Editing a nanobody against ClpC

The target is the ATP-dependent Clp protease ATP-binding subunit ClpC from Streptosporangiaceae, possibly a single domain of it.

Target sequence: MFEKFTDRARQVVILSQNEARTLGHGSIDTEHILLGLLREGGGLAAQVLTSLGLSLEDVRLRVKEIVGHGQSAPPEFLPYTAAAGAVLQSSNQESAQRGHDRIGTEHILLALLRDRGSVAAQILVACGLDNDRVARATEELVRQYYPAG

Starting nanobody, numbered sequentially along the chain: DVQLVESGGGSVQAGGSLRLSCAASGKTLSDLTVGWFRQAPGKEREGVAAGYMGSPSPYYADSVKGRFTVSLDNAENTVYLQMNSLKPEDTALYYCAAIEDPVSGLAAFFVMKYWGQGTQVTVSS

Here is the predicted structure of the unmutated complex.
Amino acid sequence: MFEKFTDRARQVVILSQNEARTLGHGSIDTEHILLGLLREGGGLAAQVLTSLGLSLEDVRLRVKEIVGHGQSAPPEFLPYTAAAGAVLQSSNQESAQRGHDRIGTEHILLALLRDRGSVAAQILVACGLDNDRVARATEELVRQYYPAG
Amino acid sequence: DVQLVESGGGSVQAGGSLRLSCAASGKTLSDLTVGWFRQAPGKEREGVAAGYMGSPSPYYADSVKGRFTVSLDNAENTVYLQMNSLKPEDTALYYCAAIEDPVSGLAAFFVMKYWGQGTQVTVSS
Repeated sequence: MFEKFTDRARQVVILSQNEARTLGHGSIDTEHILLGLLREGGGLAAQVLTSLGLSLEDVRLRVKEIVGHGQSAPPEFLPYTAAAGAVLQSSNQESAQRGHDRIGTEHILLALLRDRGSVAAQILVACGLDNDRVARATEELVRQYYPAG
Repeated sequence: DVQLVESGGGSVQAGGSLRLSCAASGKTLSDLTVGWFRQAPGKEREGVAAGYMGSPSPYYADSVKGRFTVSLDNAENTVYLQMNSLKPEDTALYYCAAIEDPVSGLAAFFVMKYWGQGTQVTVSS
């Protein structure tokens, strides 16, 4: 039985739900995936995001400013929004179209960046970036990391 | 580490029912996120149903919602997949999978760490 998600990519998923719970939000959405990528901290996605000047604390502040803080005791398990579910499903496509065996944090980030209308995209704009700039930086790092091709 | 063994597969006519079992050793299933997956010949493996076994609300793929039910037997440390109203397109090798972390909803289909060997379900028309 083969596993597609790397250990770091699994951790991003787990941390995304933890970020939504900590903020008291009623669902897991694209901004929580962005927070999860930064909170994981060690994968290619975190390397790109921090190289562009993002920090977990600044992004968390922007999430609170744009989305607000929710309830102090949200349900143990939160539903995924359609947008966040699509990111997870599309991460496989990002890996497969590049001929990669696994789904890493970089593939989650690339999938996240496909949706320019998401809350995650609004947060990037608030931080002085945009999806296209982040995607170009991610593609360059992925090309260096996976040189065969 | 968690060891998972599926059983209960077999052949059934369309409209029939089967119950699959996933027995675990090494850890108590009520502390895990557990899911059922299937792979038809020539297709990619897909999630069928999954959830944290300490919660009453498993997530179901749209193709099985209303027909399949996940349940836990704590005494036997076994998770069941009750499959009703079976269709020929449900024919597949069915796998049980698990991870230690509580994982919500659709995300459970992407993060599984421990896998069983699978049990074959064949639905004839």

All structures and binding effects here are computed, not measured, and may be mistaken.

1. Problem: In the binder's CDR3 loop, Asp101 rests on the target's Ile14, Val111 on Arg10 and Val13, and the backbones of Val111 and Met112 hydrogen-bond to Arg10. What follows from p.Asp101Lys, p.Val111Tyr and p.Met112His? Solution: The modelled interface deteriorates sharply, leaving the starting design as the incumbent. No reliable binding position emerges. Charge reversal or added bulk near the target's Arg10 could be responsible.

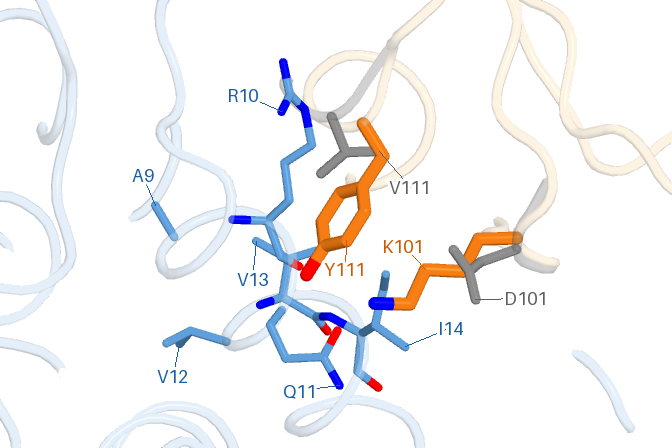
Edits p.Val111Tyr and p.Asp101Lys, overlaid on the earlier pose near target Arg10 and Ile14, with old side chains gray, new ones orange and target residues blue. These views use one predicted model apiece and draw its polar contacts as dashes; the text follows the consensus of the predictions, so the two can differ.

2. Problem: Binder Val103 grazes the target's Ile14 and nearby residues, Ser104 hydrogen-bonds to Gln17 and the Leu78 backbone, and Val111 meets Arg10 and Val13. How do p.Val103His, p.Ser104Phe and p.Val111Gln fare? Solution: The variant is a far poorer predicted binder, with no dependable placement. Phenylalanine cannot make serine's side-chain hydrogen bonds, one possible cause among several.

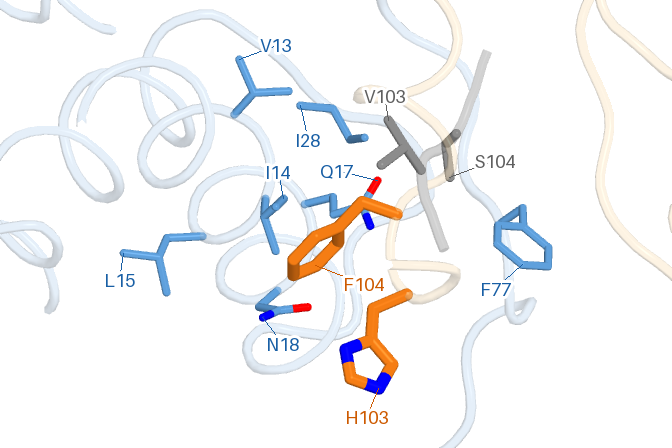
Edits p.Ser104Phe and p.Val103His, overlaid on the earlier pose near target Ile14, Gln17 and Phe77.

3. Problem: Binder Tyr52, in CDR2, lies against the target's Phe77, Ala107 against Tyr80, and Val111 against Arg10 and Val13. What do p.Tyr52Trp, p.Ala107Met and p.Val111Tyr do? Solution: Together they are predicted to diminish binding greatly. The complex is too uncertain to read, but every edit enlarges a contacting side chain, so crowding is plausible.

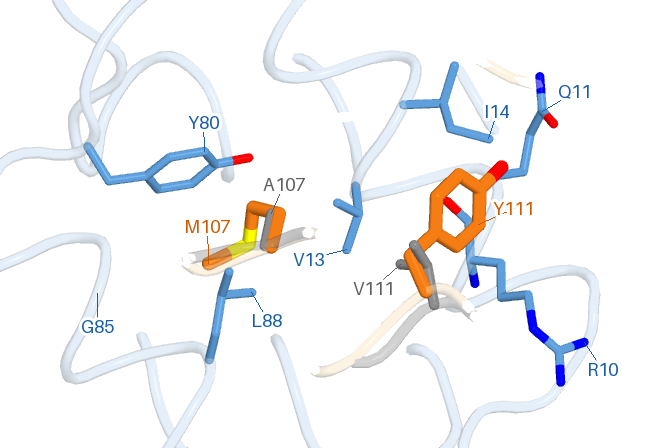
Edits p.Val111Tyr and p.Ala107Met, overlaid on the earlier pose near target Arg10, Val13 and Tyr80.

4. Problem: With the same binder positions facing the target's Phe77, Tyr80 and Arg10, what about p.Tyr52Met, p.Ala107Tyr and p.Val111Asp? Solution: This is expected to be a much weaker binder, and it finds no convincing position. Aspartate might pair with the target's Arg10, but would probably suit nonpolar Val13 poorly. The other edits could matter as much.

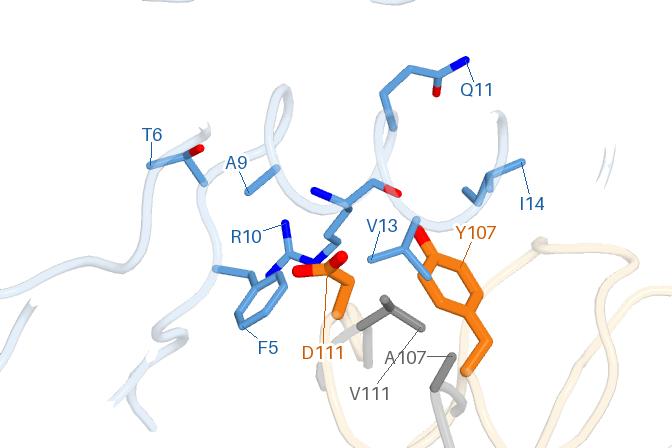
Edits p.Ala107Tyr and p.Val111Asp, overlaid on the earlier pose near target Arg10 and Val13.

5. Problem: Binder Asp101 touches the target's Ile14 and Ala107 touches Tyr80, while Pro102 meets Phe77 and bonds through its backbone to Gln17. What comes of p.Asp101Phe, p.Pro102Leu and p.Ala107Tyr? Solution: The modelled interface deteriorates severely, and no trustworthy arrangement remains. Larger side chains may not fit here, however well their chemistry suits a nonpolar surface.

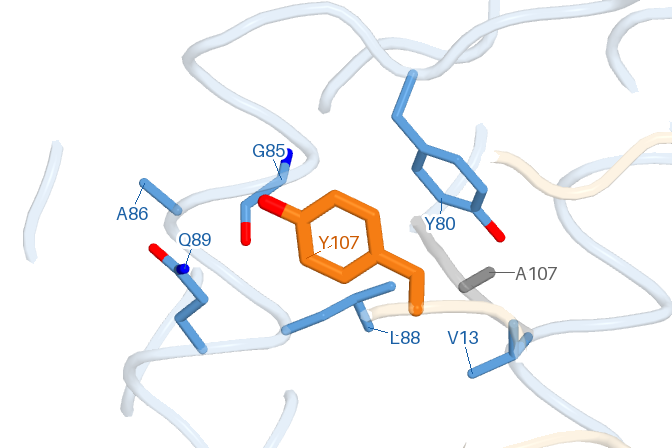
Edit p.Ala107Tyr near target Val13, Tyr80 and Leu88.

6. Problem: Binder Ser55, in CDR2, touches the target's Phe77. What does p.Ser55Tyr change? Solution: Predicted binding is about the same, so the starting design stays the incumbent. Tyr55 lies against the target's Glu76 as well as Phe77, but extra contact need not bring extra benefit.

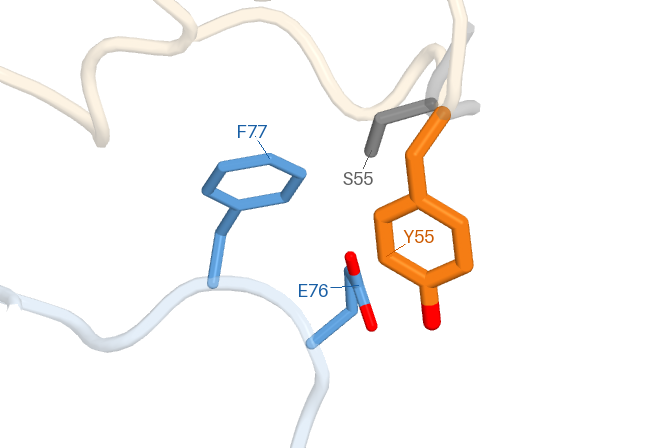
Edit p.Ser55Tyr beside target Glu76 and Phe77.

7. Problem: Binder Pro102 contacts the target's Gln17 and Phe77, and Leu106 rests on Gly85 and Gln89. What results from p.Pro102Arg with p.Leu106Gln? Solution: The modelled interface improves, and this becomes the incumbent. Arg102 has no stable partner, while Gln106 lies on the target's Tyr80 and hydrogen-bonds to its backbone.

The nanobody also repositions. Its framework Phe37 reaches the target's Phe2, Arg45 forms a salt bridge with Glu3, and Ser57 hydrogen-bonds to Glu76. Binder Tyr52, Ser104 and Phe110 let go of target Phe77, Leu78 and Gln89, respectively. The new arrangement may explain the gain, but neither edit can claim it alone.

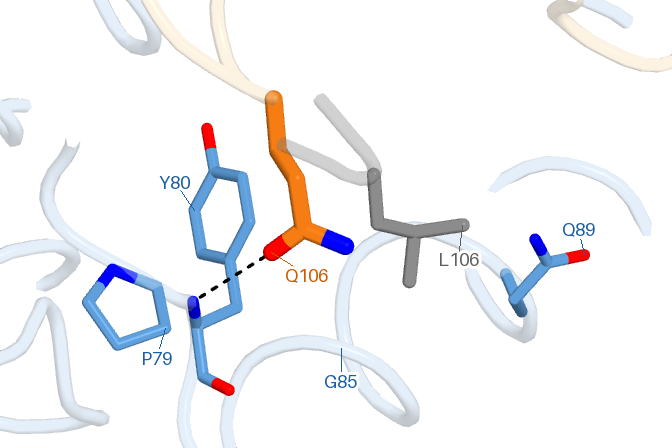
Edit p.Leu106Gln near target Tyr80, Gly85 and Gln89.

8. Problem: Binder Ser104 now hydrogen-bonds to the target's Gln17 and Arg21, and Ala107 still meets Tyr80. What is the effect of p.Ser104Glu and p.Ala107Asp? Solution: The pair is predicted to diminish binding drastically, leaving no credible placement. Burying larger, charged groups may cost more than any attraction to the target's Arg21 repays.

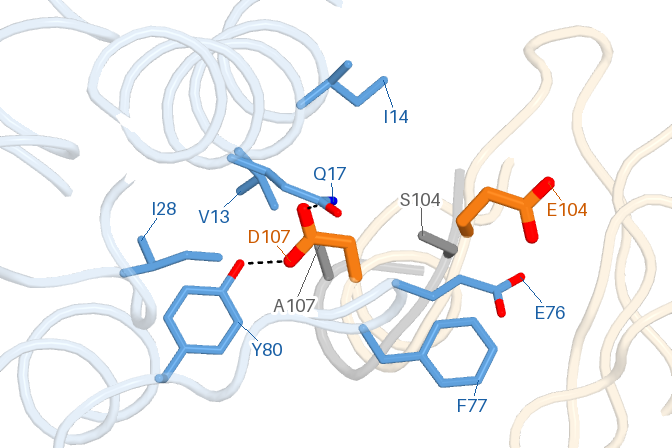
Edits p.Ala107Asp and p.Ser104Glu near target Gln17, Phe77 and Tyr80.

9. Problem: Binder Ser57, in CDR2, hydrogen-bonds to the target's Glu76. How does p.Ser57Trp compare? Solution: It is a far poorer predicted binder. Trp57 finds no lasting contact and the nanobody moves. Binder Tyr52 and Ser55 meet target Phe77 and Arg102 bonds to Gln17, but Phe37, Arg45 and Tyr59 lose target Phe2, Glu3 and Phe77. The small serine apparently helps hold the incumbent's orientation.

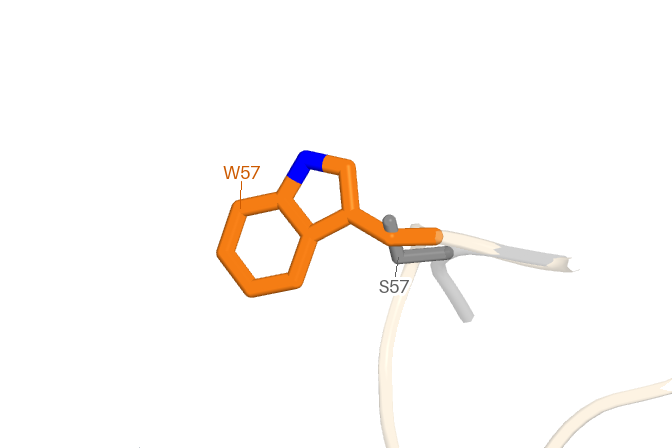
Edit p.Ser57Trp, with the old binder overlaid on the new pose and no target residue near enough to draw.

10. Problem: What if binder Ser57, the partner of target Glu76, undergoes p.Ser57Tyr? Solution: The modelled interface deteriorates steeply. Tyr57 makes no consistent contact. Binder Arg102 gains bonds to target Gln17 and Glu76, and Ser104 to Leu78, but Arg45, Tyr59 and Val103 lose target Glu3, Phe77 and Ile14. A hydroxyl evidently is not enough: as with tryptophan, size is the likely obstacle.

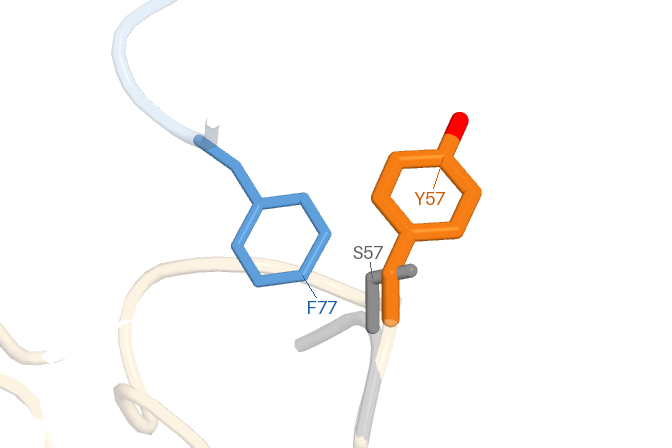
Edit p.Ser57Tyr near target Phe77, with the old binder overlaid on the new pose.

11. Problem: Binder Ala107 sits against the target's Tyr80, and Met112 only brushes Phe2 and Arg10. What do p.Ala107Tyr and p.Met112Trp bring? Solution: A much weaker binder is expected, and its position is unresolved. Every replacement of binder Ala107 has accompanied a large loss, suggesting tight space, though none is tested alone.

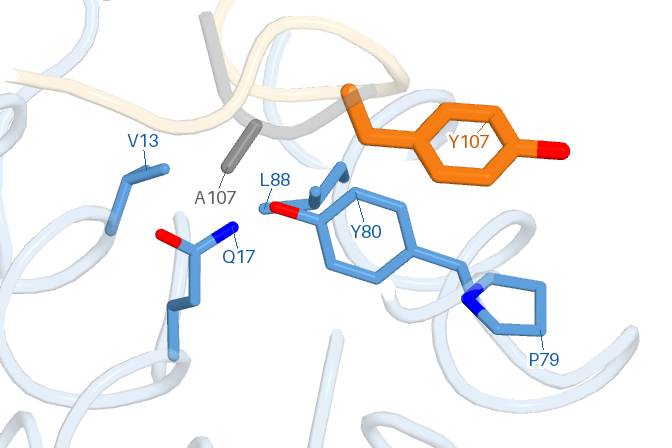
Edit p.Ala107Tyr, overlaid on the earlier pose near target Gln17 and Tyr80.

12. Problem: Binder Gln106 lies on the target's Tyr80 and bonds to its backbone. What does p.Gln106Glu do? Solution: The modelled interface holds roughly level, and the edit is not kept. Glu106 makes the same contacts, suggesting that shape and a hydrogen-bonding oxygen matter more here than charge.

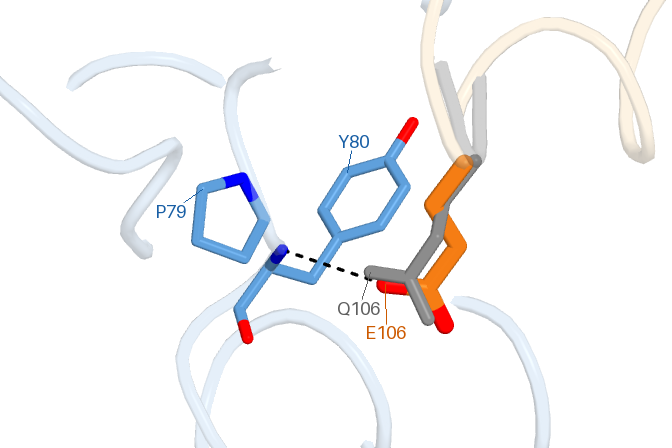
Edit p.Gln106Glu beside target Pro79 and Tyr80.

13. Problem: Binder Phe110, in CDR3, nestles among the target's Phe2, Phe5, Val13, Tyr80 and Leu88. How does p.Phe110Tyr fare? Solution: It is predicted to boost binding and joins the incumbent. Tyr110 keeps the same neighbours, so its ring still suits this hydrophobic patch. The unchanged contacts do not explain the gain.

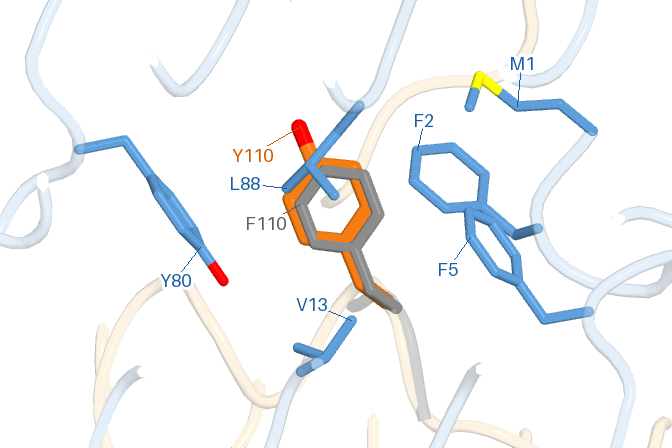
Edit p.Phe110Tyr among target Phe2, Phe5, Val13, Tyr80 and Leu88.

14. Problem: Binder Pro58 in CDR2 skims the target's Phe77, Ile99 in CDR3 skims Arg10, and Gln106 bonds to Tyr80. What follows from p.Pro58Arg, p.Ile99Thr and p.Gln106Glu? Solution: The variant is a better predicted binder and becomes the incumbent. Arg58 remains marginal, Thr99 has no regular partner, and Glu106 keeps its hold on target Tyr80. Since p.Gln106Glu alone changed little earlier, the other edits may contribute indirectly, but the contacts do not show how.

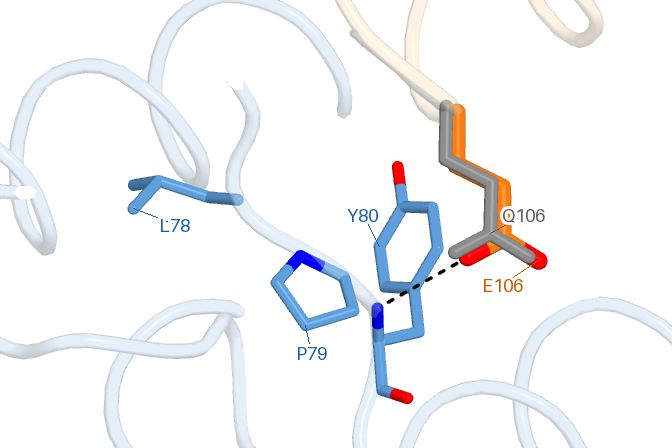
Edit p.Gln106Glu near target Leu78, Pro79 and Tyr80.

15. Problem: Binder Lys113, in CDR3, lies against the target's Arg10. What is the effect of p.Lys113Trp? Solution: It is predicted to diminish binding greatly. Trp113 still touches target Arg10, and binder Ser57 adds contact with Phe77, so the contacts leave the loss unexplained. Lysine's flexibility or charge may matter.

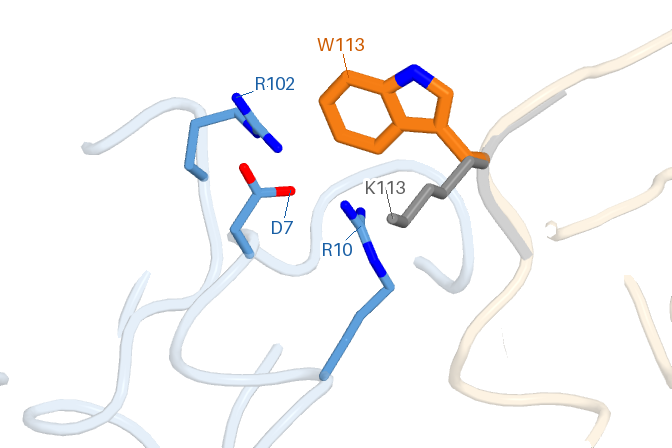
Edit p.Lys113Trp with target Asp7, Arg10 and Arg102.

16. Problem: Binder Tyr59, in CDR2, rests on the target's Phe77, and Val103 on Ile14. What comes of p.Tyr59Phe with p.Val103Arg? Solution: The modelled interface deteriorates heavily, with no reliable placement. A long, charged arginine seems ill suited to the target's Ile14, although the lost tyrosine hydroxyl may also count.

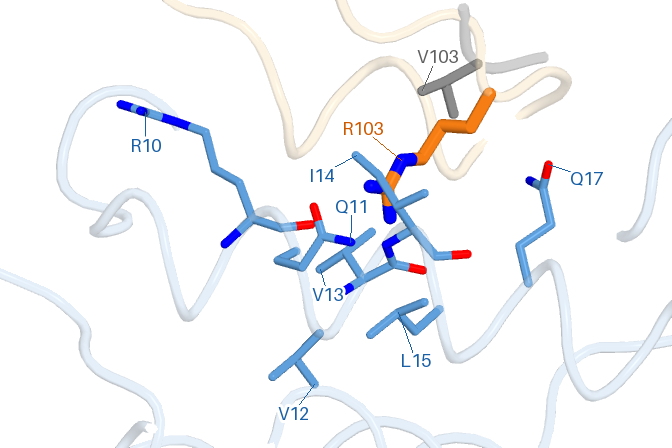
Edit p.Val103Arg, overlaid on the earlier pose near target Val13, Ile14 and Gln17.

The best design comes from trial 14 and carries p.Pro58Arg, p.Ile99Thr, p.Pro102Arg, p.Leu106Glu and p.Phe110Tyr. It is expected to be a far stronger binder than the start, and its interface is modelled with confidence.

Final sequence: DVQLVESGGGSVQAGGSLRLSCAASGKTLSDLTVGWFRQAPGKEREGVAAGYMGSPSRYYADSVKGRFTVSLDNAENTVYLQMNSLKPEDTALYYCAATEDRVSGEAAFYVMKYWGQGTQVTVSS

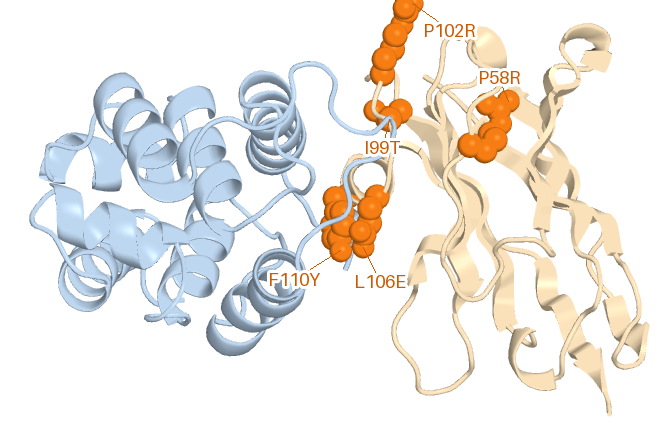
The final complex, with the target pale blue, the binder pale orange and side chains that differ from the start as orange spheres.

What does this target want? The predictions favor an aromatic ring at binder position 110, in the patch formed by target Phe2, Phe5, Val13, Tyr80 and Leu88. Tyrosine does better than phenylalanine and, in the final model, also hydrogen-bonds to target Gln89. Glutamine or glutamate at binder position 106 suits the backbone of target Tyr80.

Small binder residues appear to fit elsewhere: Ser57 for target Glu76, Ser104 for Gln17 and Arg21, Ala107 for Tyr80, and Val103 and Val111 along the helix bearing Ile14. Binder Tyr59 covers target Phe77, while framework Phe37, Arg45 and Trp115 engage the target's Phe2 and Glu3.

The predictions most clearly disfavor large aromatics at binder position 57 and tryptophan at 113. Bulk or charge at 103, 104, 107 and 111 also looks risky, though that evidence comes only from combined edits.